Engineer: What surface does the binder cover on this target, a viral HD domain-containing protein?

The target sequence is: MTLSKLYALVATAFADVNDKGGHPYFEHCLAVLKGLPECADEATKQAALAHDIIEDIENGRDLLISNGMSLDAIQLVENVSKRPGESKEDYKARVKLDIRSVYIKMSDLRTNSDIRRLKGIGPKDIIRTIEYQAFYQELKEYAINYHNGN

The starting minibinder is: SLSPEEQLEELREIFDENEDLLEKMLEGEEEEDEEDDEEESEISSEEMVALLRQLIKNQLNFYKDDYPDEIVEKVMKEGLKKVDKFAKRYAKQ

Modelled complex:
Amino acid sequence: MTLSKLYALVATAFADVNDKGGHPYFEHCLAVLKGLPECADEATKQAALAHDIIEDIENGRDLLISNGMSLDAIQLVENVSKRPGESKEDYKARVKLDIRSVYIKMSDLRTNSDIRRLKGIGPKDIIRTIEYQAFYQELKEYAINYHNGN
Amino acid sequence: SLSPEEQLEELREIFDENEDLLEKMLEGEEEEDEEDDEEESEISSEEMVALLRQLIKNQLNFYKDDYPDEIVEKVMKEGLKKVDKFAKRYAKQ
Repeated sequence: MTLSKLYALVATAFADVNDKGGHPYFEHCLAVLKGLPECADEATKQAALAHDIIEDIENGRDLLISNGMSLDAIQLVENVSKRPGESKEDYKARVKLDIRSVYIKMSDLRTNSDIRRLKGIGPKDIIRTIEYQAFYQELKEYAINYHNGN
Repeated sequence: SLSPEEQLEELREIFDENEDLLEKMLEGEEEEDEEDDEEESEISSEEMVALLRQLIKNQLNFYKDDYPDEIVEKVMKEGLKKVDKFAKRYAKQ
């Protein structure tokens, strides 16, 4: 799997999907990739671009495997993919299993929290955005402690 | 890379979008979207203002590593003043 081939795969998978602002959902996927630290490895970059495939695409895990994504990158996608019935606490713990998953989720949360995309929203969207920001800060603190040897 | 003036204008876009949101809230048109079926809550005007102040502060904290401190501080002061003016107008309704 190359990143260029993955671009095509993800863009095709979300071809008919738009975000709440009416933009192609692929733009969100690309923004999450671009929000990674510059030193991110190839598996992290691929998992960031594909981070919603397992959660949002029918048989998404099989789609990634059959197209040759490494098991390492697939595990990162699984770490950030919410599971049916999973508590918020368990999901947060799973994101923290790998520091690379933490950076992918931080980029996802920051992208979803961008106020420039909040035009015409109500109180529920504001509350959800604040929850995303709180989770981002929790992960940022975790990453700082991780690098300091905690 | 952006000039200081371009950085300031880019970050100010946040407040322009917040003003549109505040004006819609003053008009009072809220339709619940059933697709976002979460626990419904009625939010007082004071709670909404507190949420908007928190949102602005948190959003600018995301950008403080991307912009000079003086740019972030200026935009934050401007945004919080706008929310405070909104709070006074909303409380008079």

Analyst: The site is a mostly helical stretch from R110 to K140, where a cluster of isoleucines lies among polar and charged residues. The binder has 93 residues, so any higher number belongs to the target. Every structure and binding outcome here is computed, not measured.

Engineer: Up, down, or flat: binding after E30R and E38Q in the binder's loop?

Analyst: The starting design has no reliable placement on the target, so neither glutamate has assignable contacts. The prediction is flat. The variant is just as unsettled, and the start remains the incumbent, our best design so far.

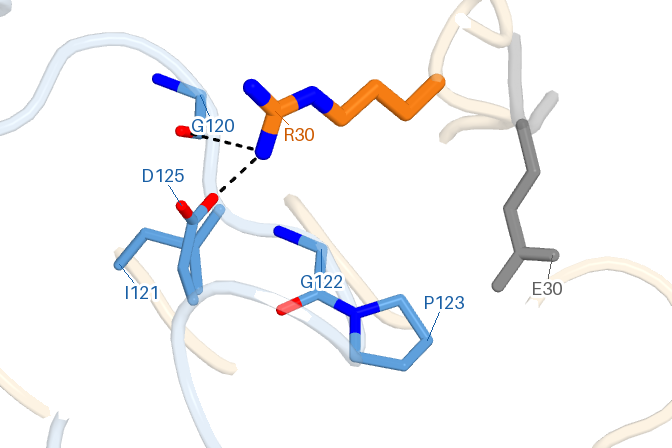
E30R is shown near target G120 to P123 and D125, with the old side chain gray, the new one orange and target residues blue. Dashes in these pictures mark polar contacts in a single prediction; the text counts only contacts that most of the models share.

Engineer: Would E10K in helix 1, with E32N in the loop, hurt how this binder sticks?

Analyst: These glutamates have no defined partners either. No, likely no real effect. The model still cannot place the binder with confidence, so the incumbent stays.

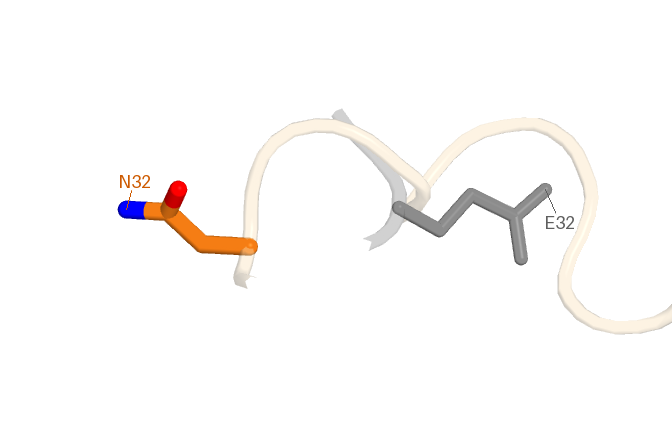
E32N is shown with the old binder laid onto the new pose and no target residue close enough to draw.

Engineer: How would S41D in the loop and N58G in helix 2 change the interaction?

Analyst: Again there are no dependable contacts to begin with. They are predicted to strengthen it greatly, and this variant becomes the incumbent. The binder now settles into place, though D41 has no consistent partner and G58 only grazes target Q133. Removing a side chain may let helix 2 approach closely, but neither substitution is tested alone.

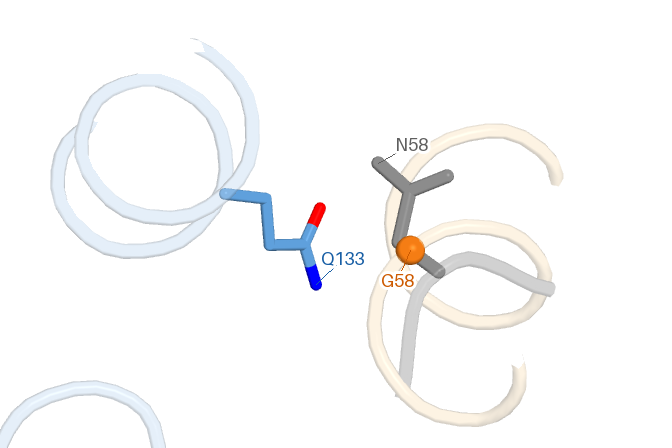
N58G is shown beside target Q133.

Engineer: Up, down, or flat after L55M and F62L in helix 2?

Analyst: L55 rests against target I126, T129 and I130, and F62 against R110, S113, Q133 and Y136. Predicted binding goes down, so neither is kept. M55 additionally reaches I115 and I121, while L62 loses S113. Leucine may cover that patch less well than a ring, though methionine could share the blame.

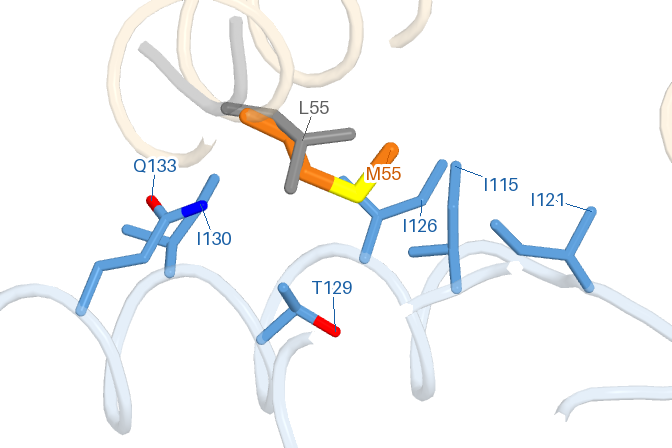
L55M is shown among target I115, I121, I126, T129, I130 and Q133.

Engineer: Would L55E with G58Y hurt binding?

Analyst: L55 sits on that hydrophobic patch, and G58 skims target Q133. Yes, they are predicted to hurt badly. The binder no longer finds a reliable position. Burying a charge among isoleucines and crowding a close approach with tyrosine are both plausible causes.

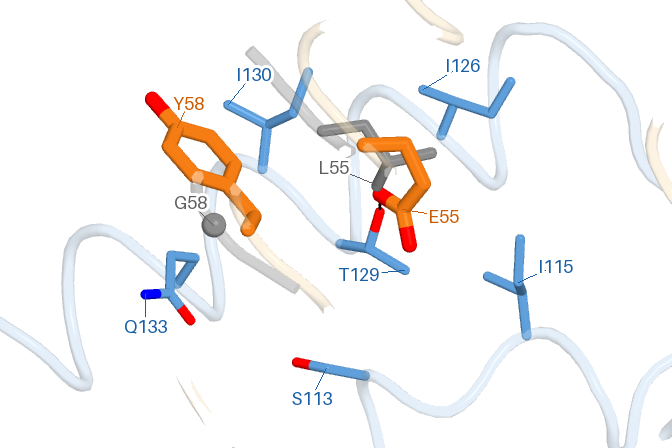
L55E and G58Y are shown with target S113, I115, I126, T129, I130 and Q133.

Engineer: How would E32R with F62L change the interaction?

Analyst: E32 makes no lasting contact, while F62 supplements its packing with a backbone hydrogen bond to target R110. The pair is expected to weaken it. R32 stays unengaged, and L62 retains only Q133 and Y136. That casts more suspicion on losing the ring, without isolating it.

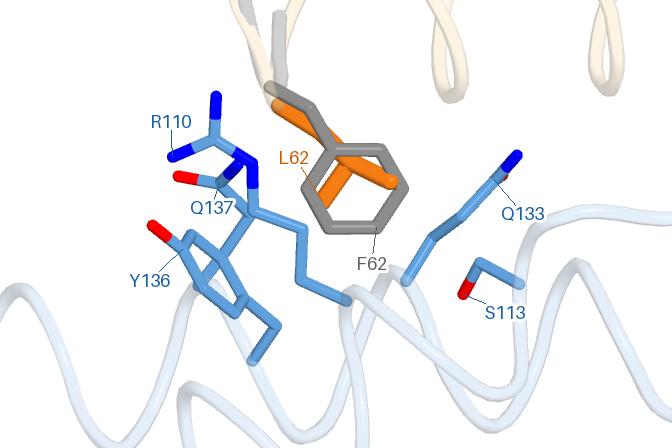
F62L is shown with target R110, S113, Q133, Y136 and Q137.

Engineer: Is binding up, down, or flat with Q54Y and D66N in helix 2?

Analyst: Q54 lies against target I130, and D66 forms a salt bridge with R110. Down, in the prediction. Y54 still meets I130, but N66 replaces the bridge with a hydrogen bond. The binder shifts, and its E17 loses a salt bridge to R116. Weaker charge pairing may be responsible, although tyrosine's bulk could contribute.

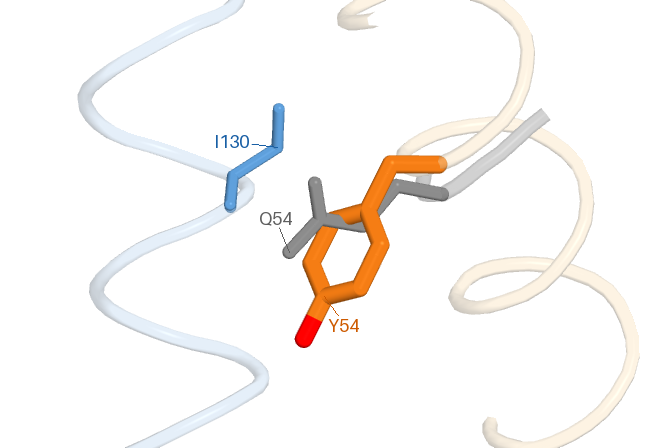
Q54Y is shown beside target I130.

Engineer: Would L21V in helix 1 loosen the binder's hold?

Analyst: L21 touches target I115 and R116. No, it is predicted to help, actually, and joins the incumbent. V21 contacts I115 and I121, while binder N18 gains contact with R116. The shorter side chain probably lets this helix fit more comfortably.

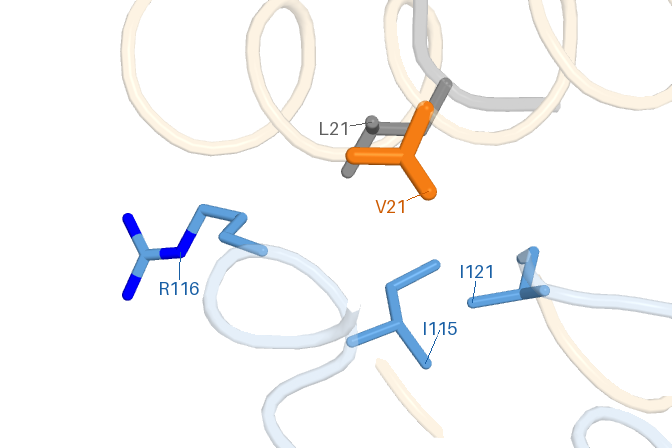
L21V is shown with target I115, R116 and I121.

Engineer: What would E32I and F62P do to the interaction?

Analyst: E32 is still unpartnered, and F62 spans target R110, S113, Q133 and Y136. They would weaken it severely, by prediction. I32 just brushes G120, and P62 keeps only R110 and Y136. Hydrogen bonds from binder Q59 to Q133 and D65 to Y136 also disappear. Proline lacks a backbone amide hydrogen, so it may distort helix 2 besides removing the aromatic surface.

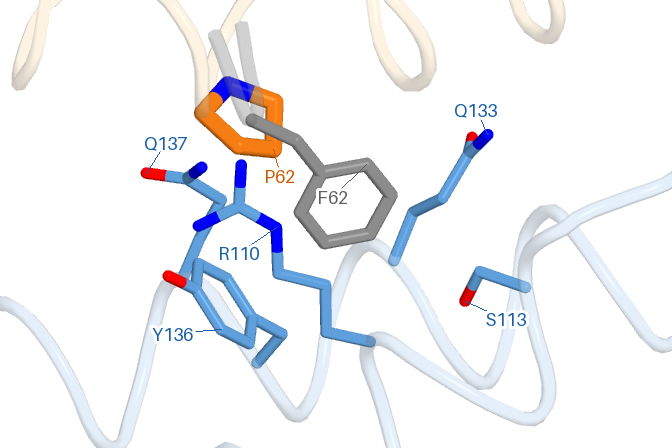
F62P is shown with target R110, S113, Q133, Y136 and Q137.

Engineer: Up, down, or flat for N18H in helix 1 together with L55F?

Analyst: N18 meets target I115 and R116, and L55 covers I126, T129 and I130. Modelled binding goes up, and both enter the incumbent. H18 adds contact with D114 and a hydrogen bond to R116, while F55 extends to I115. Binder L22 and L51 gain I126, and M25 gains P123. Fuller hydrophobic packing and the new hydrogen bond could each help.

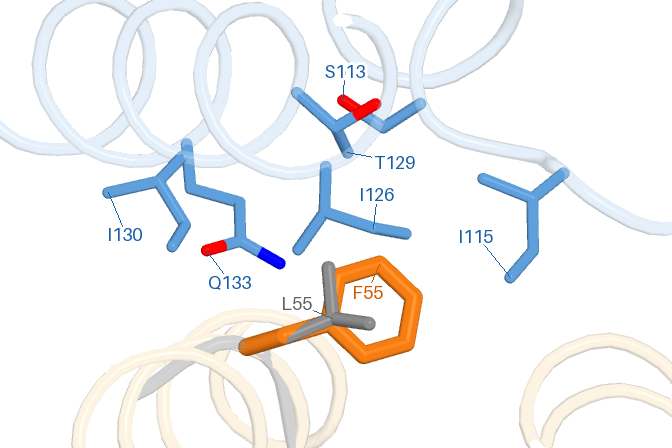
L55F is shown among target S113, I115, I126, T129, I130 and Q133.

Engineer: Would Q54E hurt how it sticks?

Analyst: Q54 leans on target I130. Yes, it's predicted to hurt. E54 keeps that contact, but binder H18 loses D114 and its hydrogen bond to R116, and Q59 loses its bond to Q133. A charge may sit poorly beside isoleucine, though the local contact doesn't explain those distant losses.

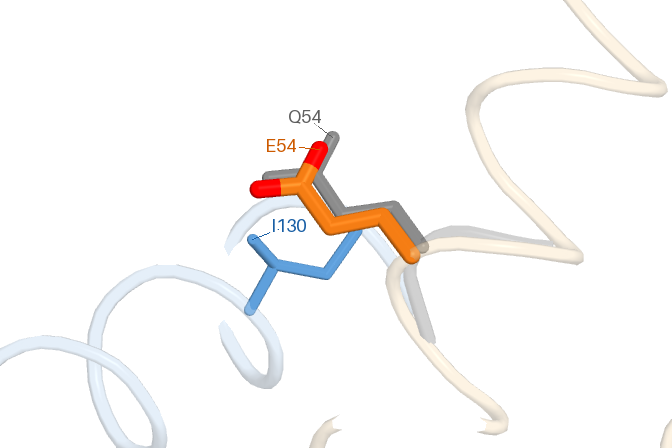
Q54E is shown beside target I130.

Engineer: How would E17K in helix 1 and Q59V in helix 2 change things?

Analyst: E17 pairs with the charge of target R116, and Q59 hydrogen-bonds to Q133 and the S113 backbone. The computed interaction is far weaker. K17 bonds to the backbone of R116 and L118, V59 scarcely reaches T129, and the binder shifts, taking H18 off R116. Both substitutions remove specific polar pairings, so either could be costly.

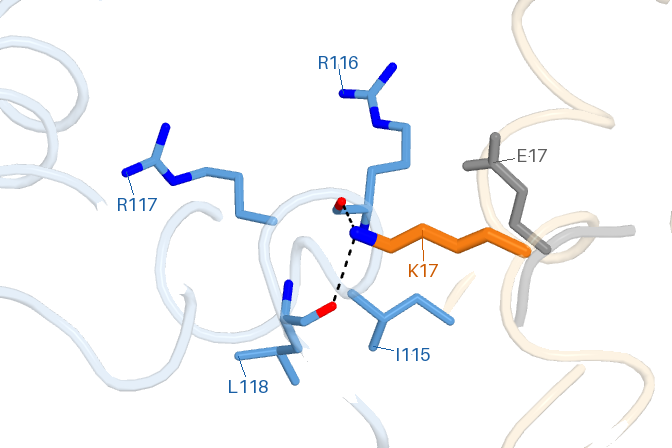
E17K is shown with target I115, R116, R117 and L118, the old binder laid onto the new pose.

Engineer: Up, down, or flat: binding after M25L in helix 1?

Analyst: M25 stretches across target I121, G122, P123 and I126. Down is the prediction. L25 reaches only I121 and G122, binder L22 loses I126, and H18 loses its hydrogen bond to R116. Methionine's longer, flexible chain probably follows this loop-to-helix junction better than branched leucine.

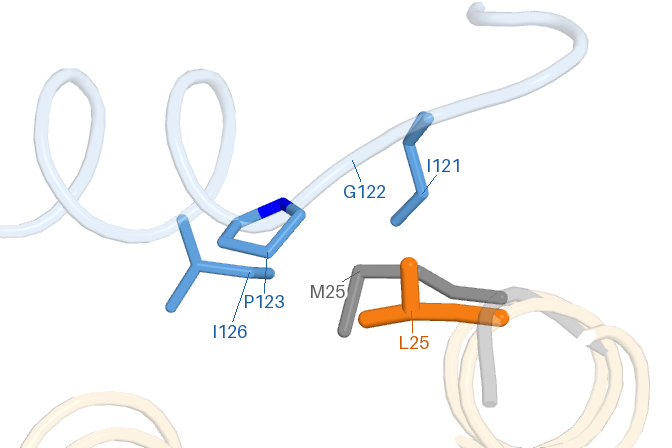
M25L is shown with target I121, G122, P123 and I126.

Engineer: Would N61Q and D65S in helix 2 hurt?

Analyst: N61 touches target Q137, and D65 makes a salt bridge with K140. Yes, a large loss is predicted. Q61 hardly meets Q137, while S65 hydrogen-bonds to R110. The binder moves and gives up its E17 bridge to R116. Losing the K140 anchor is a plausible cause, but the two substitutions cannot be separated.

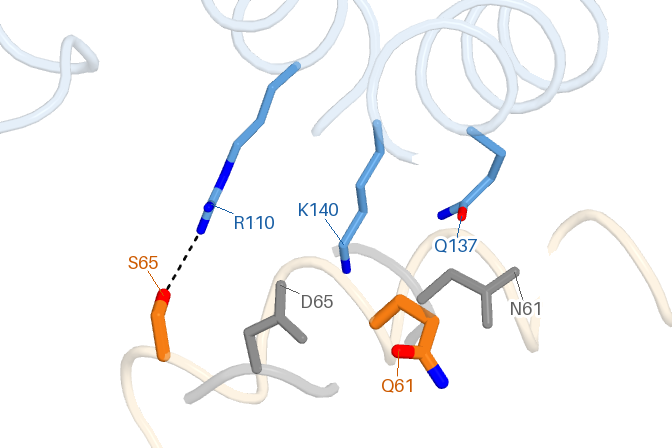
N61Q and D65S are shown with target R110, Q137 and K140.

Engineer: How would N61E alone change the interaction?

Analyst: N61's partner is target Q137. The prediction suggests it wouldn't change much, so the incumbent stays. E61 also rests on Q137. A longer side chain seems tolerable here, which points toward D65S in the previous variant without proving it.

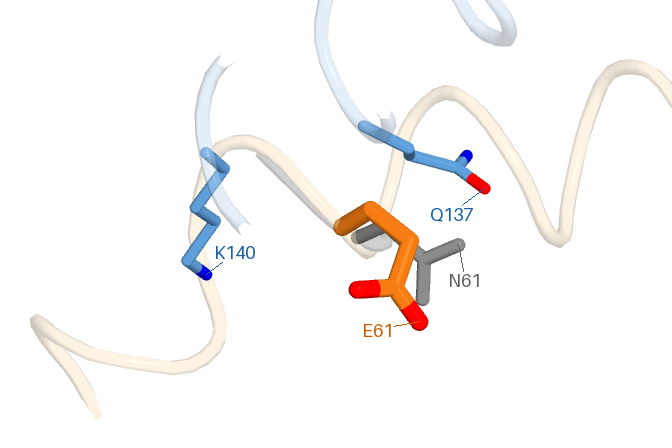
N61E is shown with target Q137 and K140.

Engineer: Up, down, or flat with G28R in the loop plus Q54E?

Analyst: G28 has no regular partner, and Q54 adjoins target I130. Expected binding goes down. R28 picks up G120 and E54 keeps I130, but binder H18 again loses D114 and its hydrogen bond to R116. This resembles Q54E alone, and the added loop contact apparently doesn't compensate.

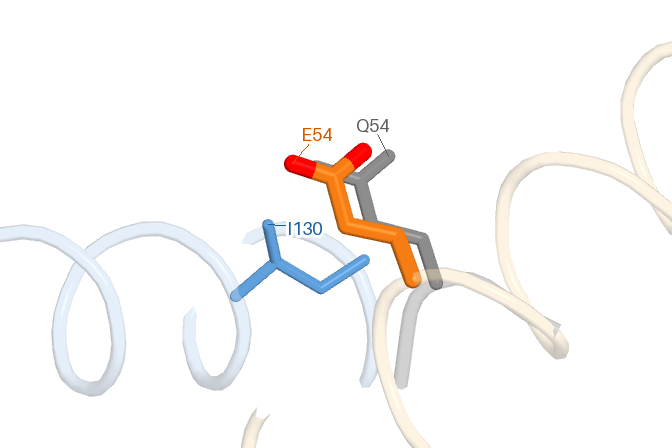
Q54E is shown next to target I130.

Engineer: Would M25L combined with F62L hurt binding?

Analyst: M25 covers target I121 to P123 and I126, while F62 covers R110, S113, Q133 and Y136. Yes, it's predicted to hurt. L25 misses P123, L62 misses S113, and binder N61 leaves Q137. Both leucines seem to lack reach, consistent with the earlier variants.

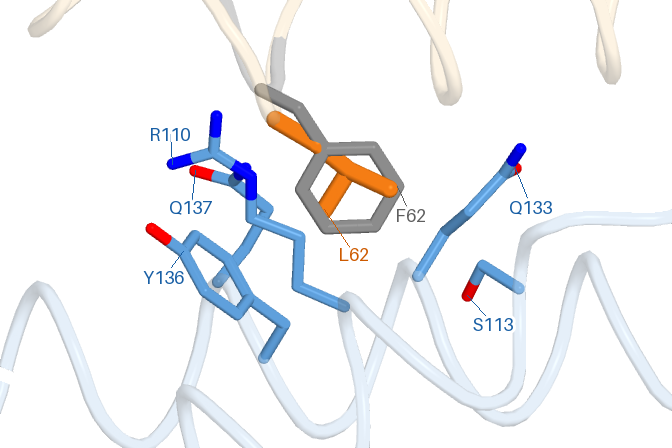
F62L is shown among target R110, S113, Q133, Y136 and Q137.

Engineer: Which design comes out best overall?

Analyst: The incumbent carrying N18H, L21V, S41D, L55F and N58G. It is predicted to bind far better than the start, with a confidently modelled interface.

Its sequence is: SLSPEEQLEELREIFDEHEDVLEKMLEGEEEEDEEDDEEEDEISSEEMVALLRQFIKGQLNFYKDDYPDEIVEKVMKEGLKKVDKFAKRYAKQ

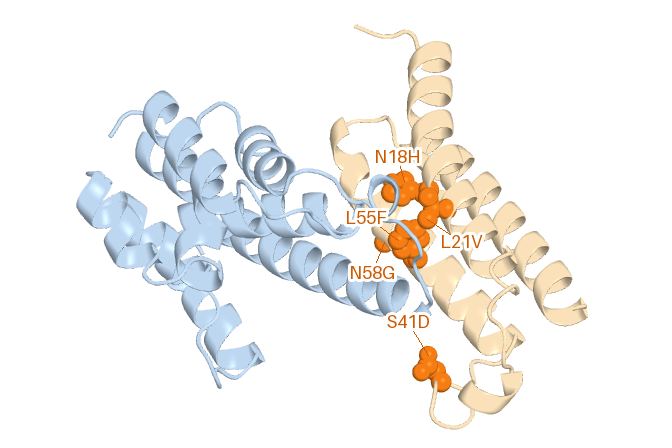
The final complex is shown with the target pale blue, the binder pale orange and side chains that differ from the start as orange spheres.

Engineer: So what does this target want from a binder?

Analyst: The predictions favor two helices presenting a hydrophobic face to target I115, I121, I126, I127 and I130. Binder V21, L22, M25, L51 and F55 supply it, with compact valine preferred over leucine at 21 and flexible methionine at 25. Aromatic F62 covers the neighboring patch around target Y136. G58, H18 and F55 belong to the favored design, though each arrives with a second substitution.

Around that core, the predictions favor acidic binder residues at 17, 65 and 66, facing target R116, K140 and R110 respectively, plus hydrogen bonds from H18 and Q59. Position 54 does better with glutamine than glutamate, while 61 tolerates the charge. On the less certain evidence of paired substitutions, they argue against a charge at 55, bulk at 58, leucine or proline at 62, and removing the salt bridges at the rim.